# Varying a minibinder against a diguanylate cyclase

The target is a diguanylate cyclase from Myxococcota, or possibly one domain of it. Its binding site is mostly helical, mixing hydrophobic side chains with polar and charged ones.

Target sequence: MADARTAPTPERLLSIIELQNAIIAAGLNSDEVMTLVVERAGTLTGATGSVVALSEGDEIVTRAASGTARATAGQRTAKASVPSGRAITERGPVRGEDPGTDTLAVPLLYGEAAVGFLEVTSGKPNVFGDDDAETLRLLAQVIAIALHRAYTYPKPRRDVDHDPLTGLGNRRAYEERIEAELARNRRYGHSFSLALLELGGLETAVDRMGQAAGDEAVTEIAQILKRHTRAIDACFRIAADRVSIVLPGTSLDGARILVGRCRAHIVEAKPCDGAITASFGVIEAVAGETTEQITARVNAAISADKSR

Starting 67-residue minibinder: GEPTTDELLMQLLTLLRRPFERVMSLPDSESEAAIEAYFANAADNQRAIRTKASKAELRRLLRKYRQ

A model of the two together, with the target as the first chain:
Amino acid sequence: MADARTAPTPERLLSIIELQNAIIAAGLNSDEVMTLVVERAGTLTGATGSVVALSEGDEIVTRAASGTARATAGQRTAKASVPSGRAITERGPVRGEDPGTDTLAVPLLYGEAAVGFLEVTSGKPNVFGDDDAETLRLLAQVIAIALHRAYTYPKPRRDVDHDPLTGLGNRRAYEERIEAELARNRRYGHSFSLALLELGGLETAVDRMGQAAGDEAVTEIAQILKRHTRAIDACFRIAADRVSIVLPGTSLDGARILVGRCRAHIVEAKPCDGAITASFGVIEAVAGETTEQITARVNAAISADKSR
Amino acid sequence: GEPTTDELLMQLLTLLRRPFERVMSLPDSESEAAIEAYFANAADNQRAIRTKASKAELRRLLRKYRQ
Repeated sequence: MADARTAPTPERLLSIIELQNAIIAAGLNSDEVMTLVVERAGTLTGATGSVVALSEGDEIVTRAASGTARATAGQRTAKASVPSGRAITERGPVRGEDPGTDTLAVPLLYGEAAVGFLEVTSGKPNVFGDDDAETLRLLAQVIAIALHRAYTYPKPRRDVDHDPLTGLGNRRAYEERIEAELARNRRYGHSFSLALLELGGLETAVDRMGQAAGDEAVTEIAQILKRHTRAIDACFRIAADRVSIVLPGTSLDGARILVGRCRAHIVEAKPCDGAITASFGVIEAVAGETTEQITARVNAAISADKSR
Repeated sequence: GEPTTDELLMQLLTLLRRPFERVMSLPDSESEAAIEAYFANAADNQRAIRTKASKAELRRLLRKYRQ
């Protein structure tokens, strides 16, 4: 018998295919791909924490993290002090040496270079096997392909697609995203939901407390929305007092749960000393709608919320 | 020996990786046809897996996508 790699289960293989589908359907950039893959790695392996990190000279930069590792995102650490860095030098799977936990890491291979690693961690020893290593290897390939695209077709950041205050997408980006989502819905049946947030009292608050206070409130609200949405979701500031949220693969009921959570956190934050109110319209897309039609429906839904 | 269901699914994933790489190898402005081809292939393969397709059916799909 020739040697063979341990194959992941059929369920894991299908999940990886579904991951690739989601990446293509949403047009994710390499950072968004890393975020999605790190979450999927945790789900598929049962890990409590996951990390994607890239090598930059003598440092490792954590580019995405999930679960117990979430707070490490963005951290720079000396490469020599990171045990999973051995995946880079050995170009293969490595395990951590802490007897009380289990850590499994695989390299991100781009051509002949190992440019980083994908790592999962459990608070229990001896939980990851060879099939987990193969699952991570296949996921790492998805990341490597996305990094190759970003290297080959770099796009400079453009203010035309983002709101400079909040960093959210702007109205132009919203319209492009909605047209793409509606086209994918018509063509492939991929469902999505749309929420529209309207900030009541913002103009009055700015008149009384100044522009800086209003800017801080809007920025804080944007941060709340980003913290409670997934990498595949997208938020857009489409007017001074309006933010839209596009929720691929999310039912109306799921969108209402998300909105309720966002509303509660906004109320708790008391933006502009509680002078700003948040009203939400929530809808699920209907096949064959134009951008104008779906926008009108969500505007009607927000009016119903305000008159309660 | 004779390939297992896991090995046939791994071969299928390998073939589906090609369309994924094709989409990712193009700038956004030139990717629409590749995206359409990707989803045409993915739907067939997901359906086959979800219906617990026999090894014979998996081999048929593999031959189809090697063209």

All structures and binding effects here are computed, not measured. Each candidate mutates the binder and is compared with the reference, the best design so far.

## Candidate 1

What do G to L at position 1 and I to M at position 35 do to the strength of the complex?

Result: Nothing notable is predicted. Position 1 makes no lasting target contact either way, and methionine rests against target I24 just as isoleucine does. The start remains the reference.

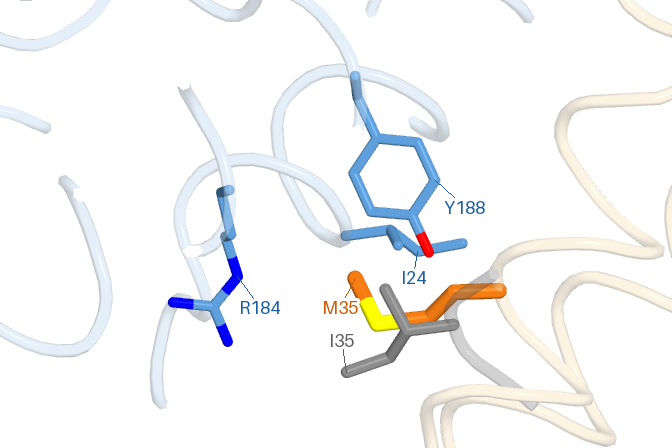
I to M at position 35, old side chain gray and new orange, with target I24, R184 and Y188 in blue. Only one of the repeated predictions is pictured each time, with dashes for its possible hydrogen bonds; the text follows the consensus of the predictions, so the two can differ.

## Candidate 2

Does a variant with V to L at position 23 and R to F at position 50 bind better or worse than the reference?

Result: Far worse; predicted binding drops. In the reference, binder V23 touches target I24, while binder R50 meets target L14 and forms a salt bridge with E18. The variant cannot be placed reliably. Phenylalanine's inability to form that bridge may contribute.

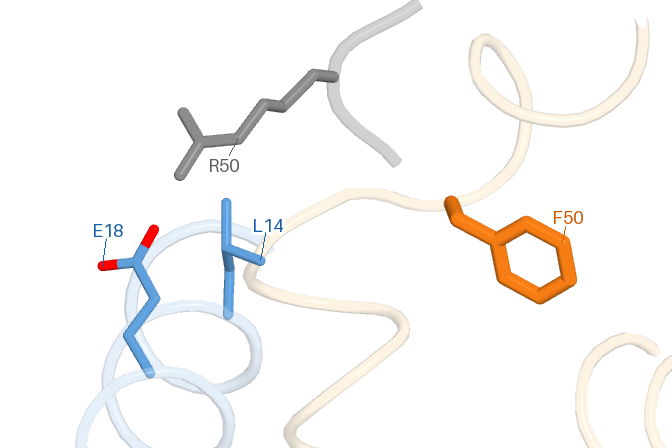
R to F at position 50, overlaid on the reference pose, with target L14 and E18.

## Candidate 3

What consequence do V to A at position 23 and Q to P at position 46 have for binding?

Result: Predicted binding becomes much weaker. The original residues touch target I24 and L14, respectively, but the variant's placement is uncertain. Proline lacks the backbone hydrogen bond donor that helices use, so it may disrupt the binder's second helix.

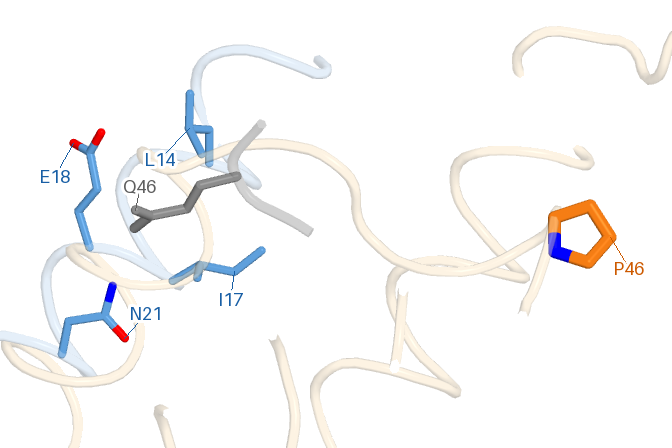
Q to P at position 46, overlaid on the reference pose, with target L14, I17, E18 and N21.

## Candidate 4

Do M to R at position 10 and S to D at position 29 weaken or strengthen the association?

Result: Neither, as modelled. Arginine keeps methionine's contact with target L13, plausibly through its hydrocarbon stem, but loses L138. Loop position 29 stays unengaged. Neither mutation is kept.

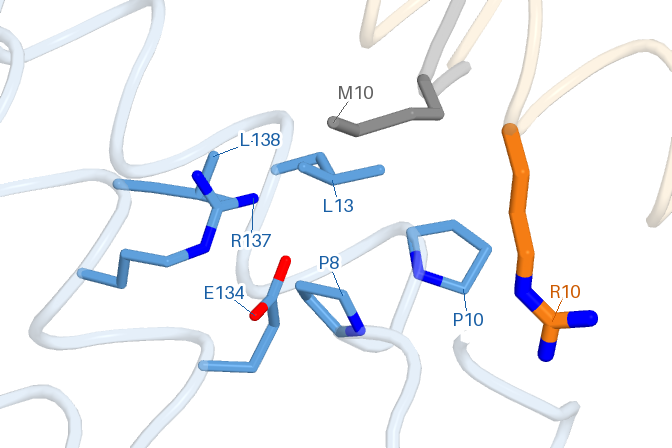
M to R at position 10, with target L13, E134, R137 and L138.

## Candidate 5

With L to Y at position 13 and R to Q at position 18, does the binder hold more tightly?

Result: Yes, far more tightly in the prediction. Tyrosine keeps leucine's contacts with target I16, I17 and L138, reaches target L13 and hydrogen bonds to Q20. Its ring and hydroxyl seem suited to this hydrophobic patch with a polar edge. Position 18 makes no lasting contact, so tyrosine is the likelier contributor, though it is not tested alone. Both mutations enter the reference.

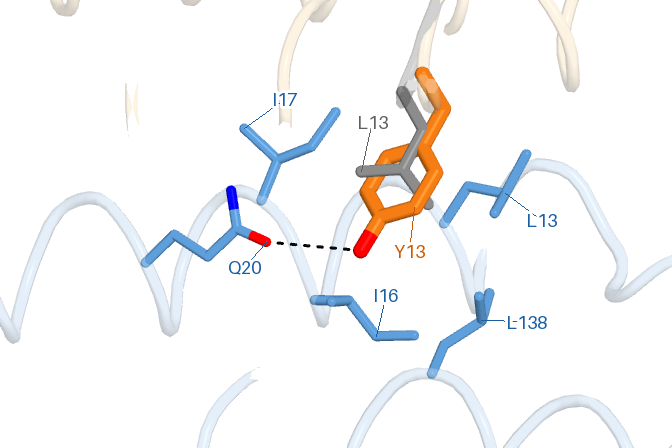
L to Y at position 13, with target L13, I16, I17, Q20 and L138.

## Candidate 6

What do N to L at position 45 and Q to E at position 46 do to the complex?

Result: They are predicted to strengthen it. Leucine gives previously unengaged position 45 a hydrophobic contact with target I17. Glutamate retains target L14 and adds I17 and a hydrogen bond to N21. Fuller coverage of target I17 may explain the gain. Both are carried forward.

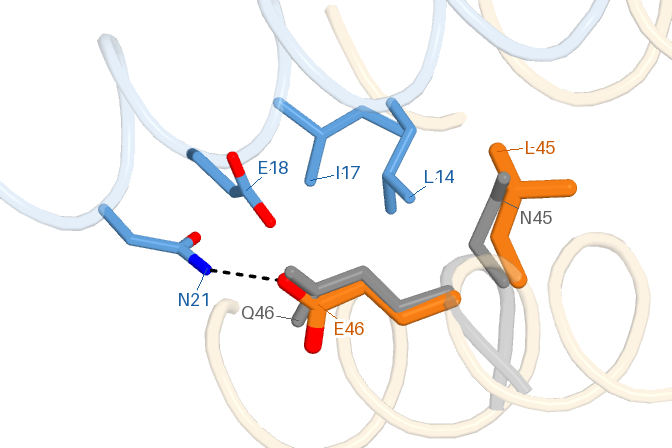
N to L at position 45 and Q to E at position 46, with target L14, I17, E18 and N21.

## Candidate 7

Is binding better or worse with P to A at position 19 and E to Q at position 46?

Result: Better; predicted binding improves. Direct contacts do not explain it: position 19 has no stable ones, and position 46 keeps target L14, I17 and N21. Alanine may steady the first helix, or glutamine may avoid repulsion from target E18. This becomes the reference.

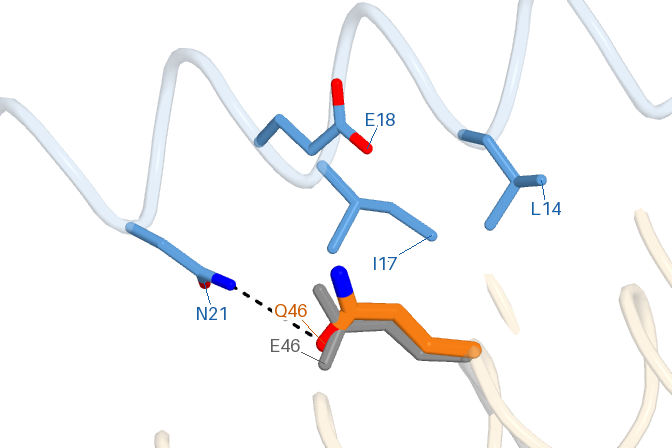
E to Q at position 46, with target L14, I17, E18 and N21.

## Candidate 8

What consequence do Y to R at position 13 and L to Y at position 16 have for binding?

Result: Computed binding becomes far weaker. No dependable arrangement emerges, so explanations are tentative. Arginine puts a charge where tyrosine covers target L13, I16, I17 and L138, and the new tyrosine may be too bulky for leucine's place against target I17.

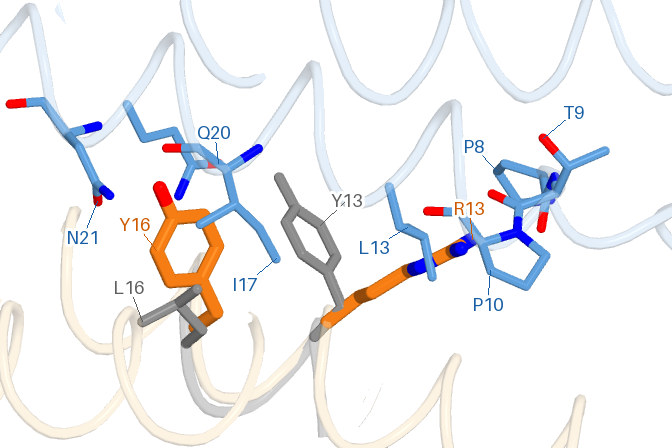
Y to R at position 13 and L to Y at position 16, overlaid on the reference pose, with target L13, I17 and Q20.

## Candidate 9

Do A to S at position 42 and Q to E at position 46 weaken or strengthen the association?

Result: Neither is predicted. Serine hydrogen bonds to target N21, which alanine only grazes. Glutamate preserves glutamine's contacts but sits near the similarly charged target E18. These effects may cancel, and the reference stands.

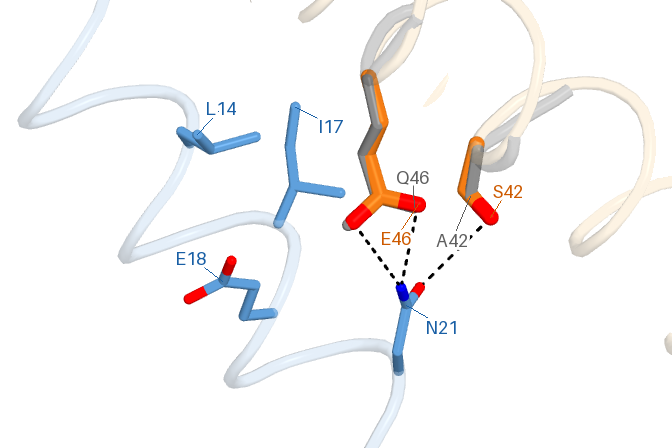
A to S at position 42 and Q to E at position 46, with target L14, I17, E18 and N21.

## Candidate 10

With Y to E at position 13 and M to F at position 24, does the binder hold more tightly?

Result: No, less tightly by prediction. Glutamate only brushes target L13 and L138, losing tyrosine's broad packing and its hydrogen bond to Q20. Phenylalanine retains methionine's contacts with target I23, I145, A146 and R149, making position 13 the likelier cause.

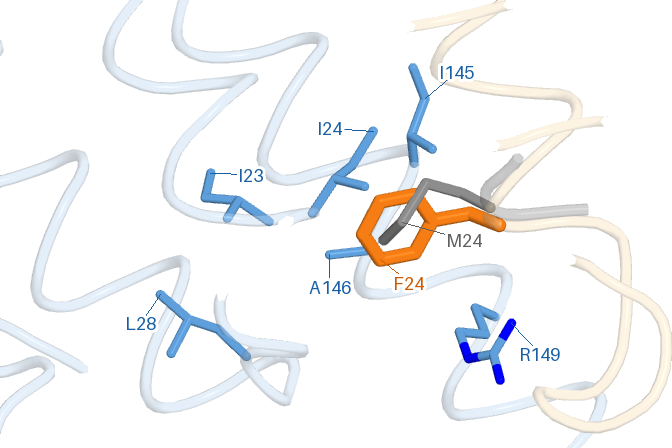
M to F at position 24, with target I23, I145, A146 and R149.

## Candidate 11

What do F to K at position 20 and D to E at position 28 do to the complex?

Result: They weaken it greatly in the model. Lysine hydrogen bonds to target Q20 but loses phenylalanine's contacts with I23 and V142, bringing charge into hydrophobic surroundings. Glutamate fails to keep aspartate's salt bridge to target R149. Either loss could matter.

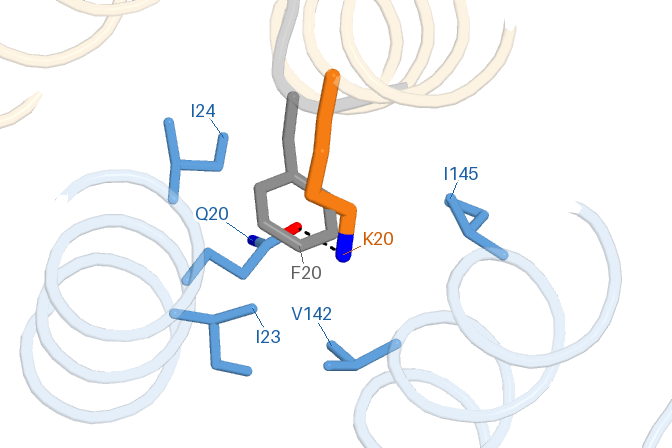
F to K at position 20, with target Q20, I23, I24, V142 and I145.

## Candidate 12

Is binding better or worse with L to Y at position 16 and A to L at position 42?

Result: Much worse, as computed. Position 16 loses target I17, while position 42 goes from grazing that residue to resting against it. Binder Y13, R17 and F20 also lose packing, suggesting that the added bulk disturbs the first helix's fit.

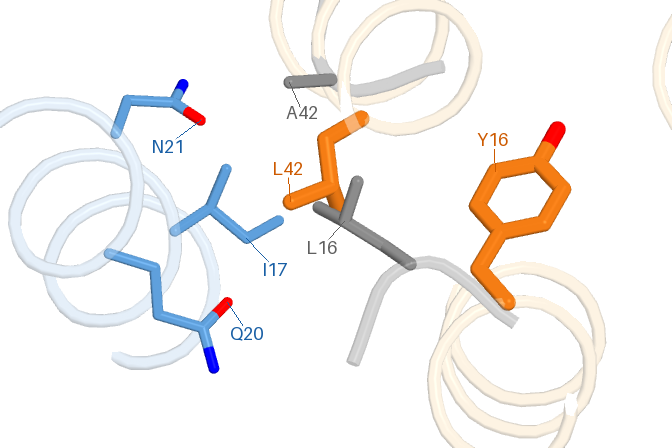
L to Y at position 16 and A to L at position 42, with target I17, Q20 and N21.

## Candidate 13

What consequence do A to L at position 42 and I to N at position 49 have for binding?

Result: Predicted binding weakens sharply. Leucine, like alanine, only skims target I17 and N21 here. Polar asparagine gives up isoleucine's contacts with target P10 and L14, probably removing a hydrophobic anchor, although leucine may share responsibility.

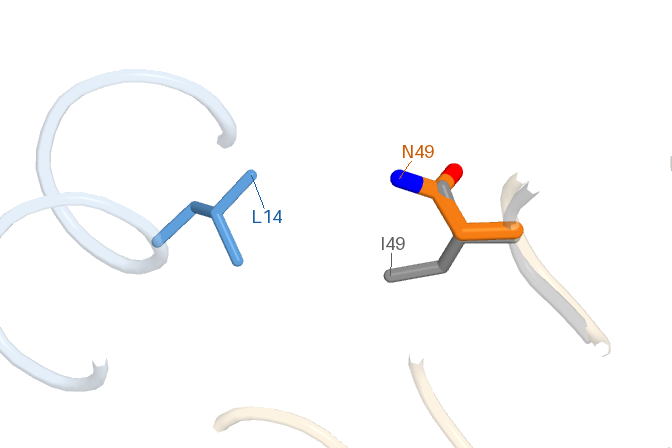
I to N at position 49, the reference binder overlaid on the new pose, with target L14.

## Candidate 14

Do M to E at position 10 and R to F at position 50 weaken or strengthen the association?

Result: They are predicted to weaken it greatly. The new contacts are uncertain. Glutamate may be a poor substitute for methionine against target P8, L13 and L138, and phenylalanine again cannot supply the salt bridge to target E18.

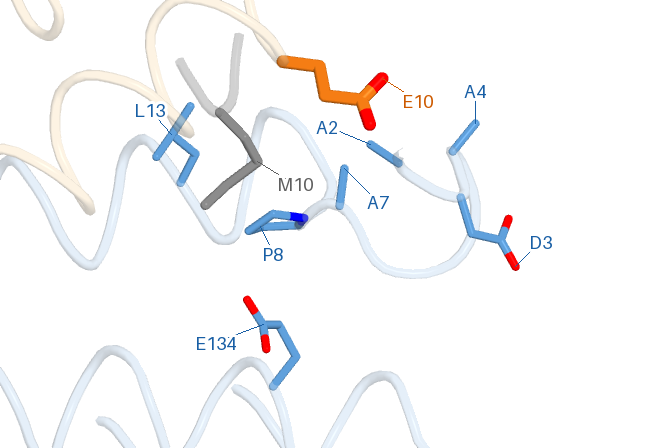
M to E at position 10, with target A7, P8, L13 and E134.

## Candidate 15

With M to E at position 10 and Q to E at position 46, does the binder hold more tightly?

Result: No, far less tightly in the prediction. Again the binder cannot be positioned reliably. Glutamate at 46 is tolerated in candidate 9, so suspicion falls on position 10. Since arginine is tolerated there, glutamate's negative charge or shorter hydrocarbon stem may be the difficulty.

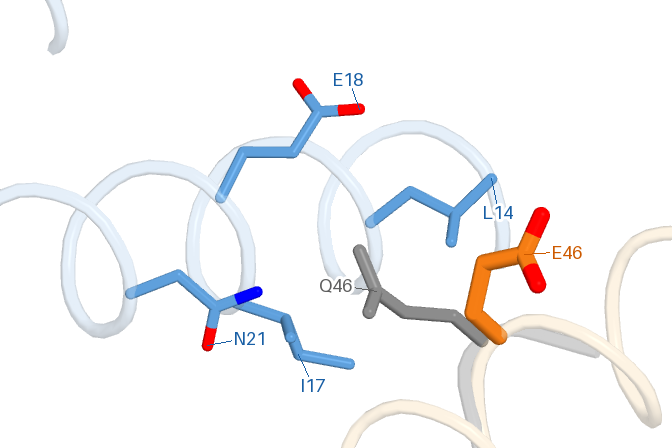
Q to E at position 46, overlaid on the reference pose, with target L14, I17, E18 and N21.

## Candidate 16

What do V to A at position 23 and A to E at position 33 do to the complex?

Result: Nothing notable, as computed. Alanine retains only a trace of valine's contact with target I24, and position 33 stays unengaged. This tolerance points toward proline as the trouble in candidate 3. Neither mutation is kept.

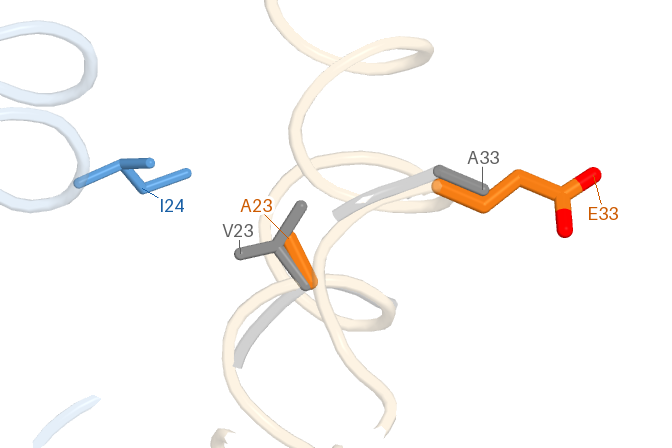
V to A at position 23 and A to E at position 33, with target I24.

## Candidate 17

Is binding better or worse with L to F at position 9 and E to I at position 21?

Result: Neither; predicted binding is about the same. Phenylalanine meets target P10 as leucine does. Isoleucine keeps target I145 but loses glutamate's packing and hydrogen bond with Y110, suggesting these are dispensable or compensated. The reference stands.

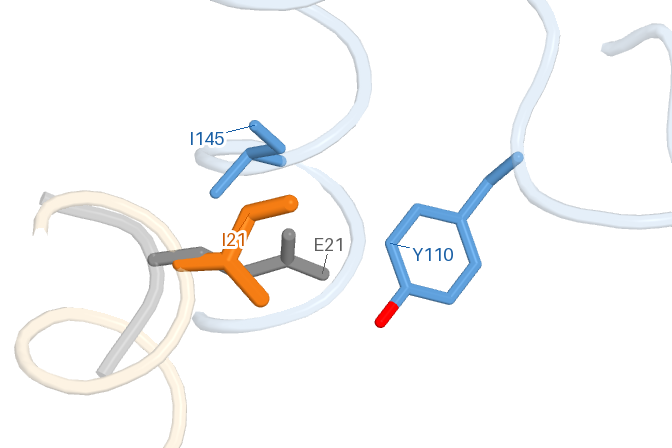
E to I at position 21, with target Y110 and I145.

## What does this target want from a binder?

Candidate 7 is best overall, with far better predicted binding than the start. It carries L to Y at position 13, R to Q at position 18, P to A at position 19 and N to L at position 45. Position 46 is back to glutamine.

Final sequence: GEPTTDELLMQLYTLLRQAFERVMSLPDSESEAAIEAYFANAADLQRAIRTKASKAELRRLLRKYRQ

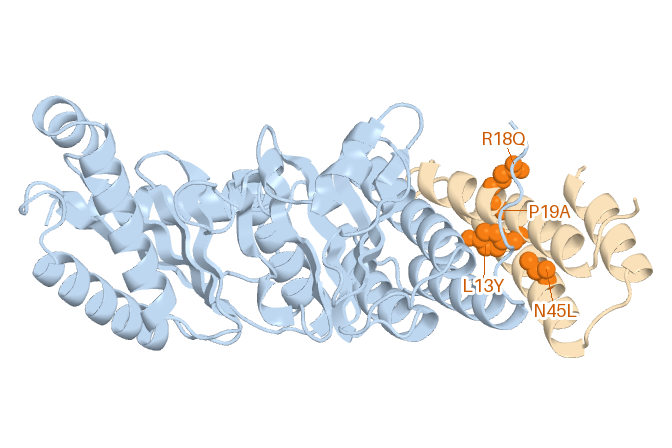
The final complex, target pale blue and binder pale orange, with side chains that differ from the start as orange spheres.

The predictions favor two helices presenting a hydrophobic face with polar partners at its edges, though paired mutations make individual roles inferences. On the first helix, they favor tyrosine at 13 to cover hydrophobic residues and hydrogen bond to target Q20, phenylalanine at 20 against target I23, I24, V142 and I145, leucine at 16, and a long side chain such as methionine at 10.

On the second helix, they favor leucine at 45 and isoleucine at 49 over target I17 and L14. Binder Y38 and Q46 hydrogen bond to target N21, while binder R50 and loop residue D28 form salt bridges with target E18 and R149, respectively. Binder M24, Y38 and F39 also pack broadly, though the last two are never varied.

Binder positions 9, 21, 23 and 35 appear tolerant of the substitutions tried. The predictions disfavor variants with charge at 13 or 20, glutamate at 10, extra bulk at 16 or 42, proline at 46, asparagine at 49 or phenylalanine at 50.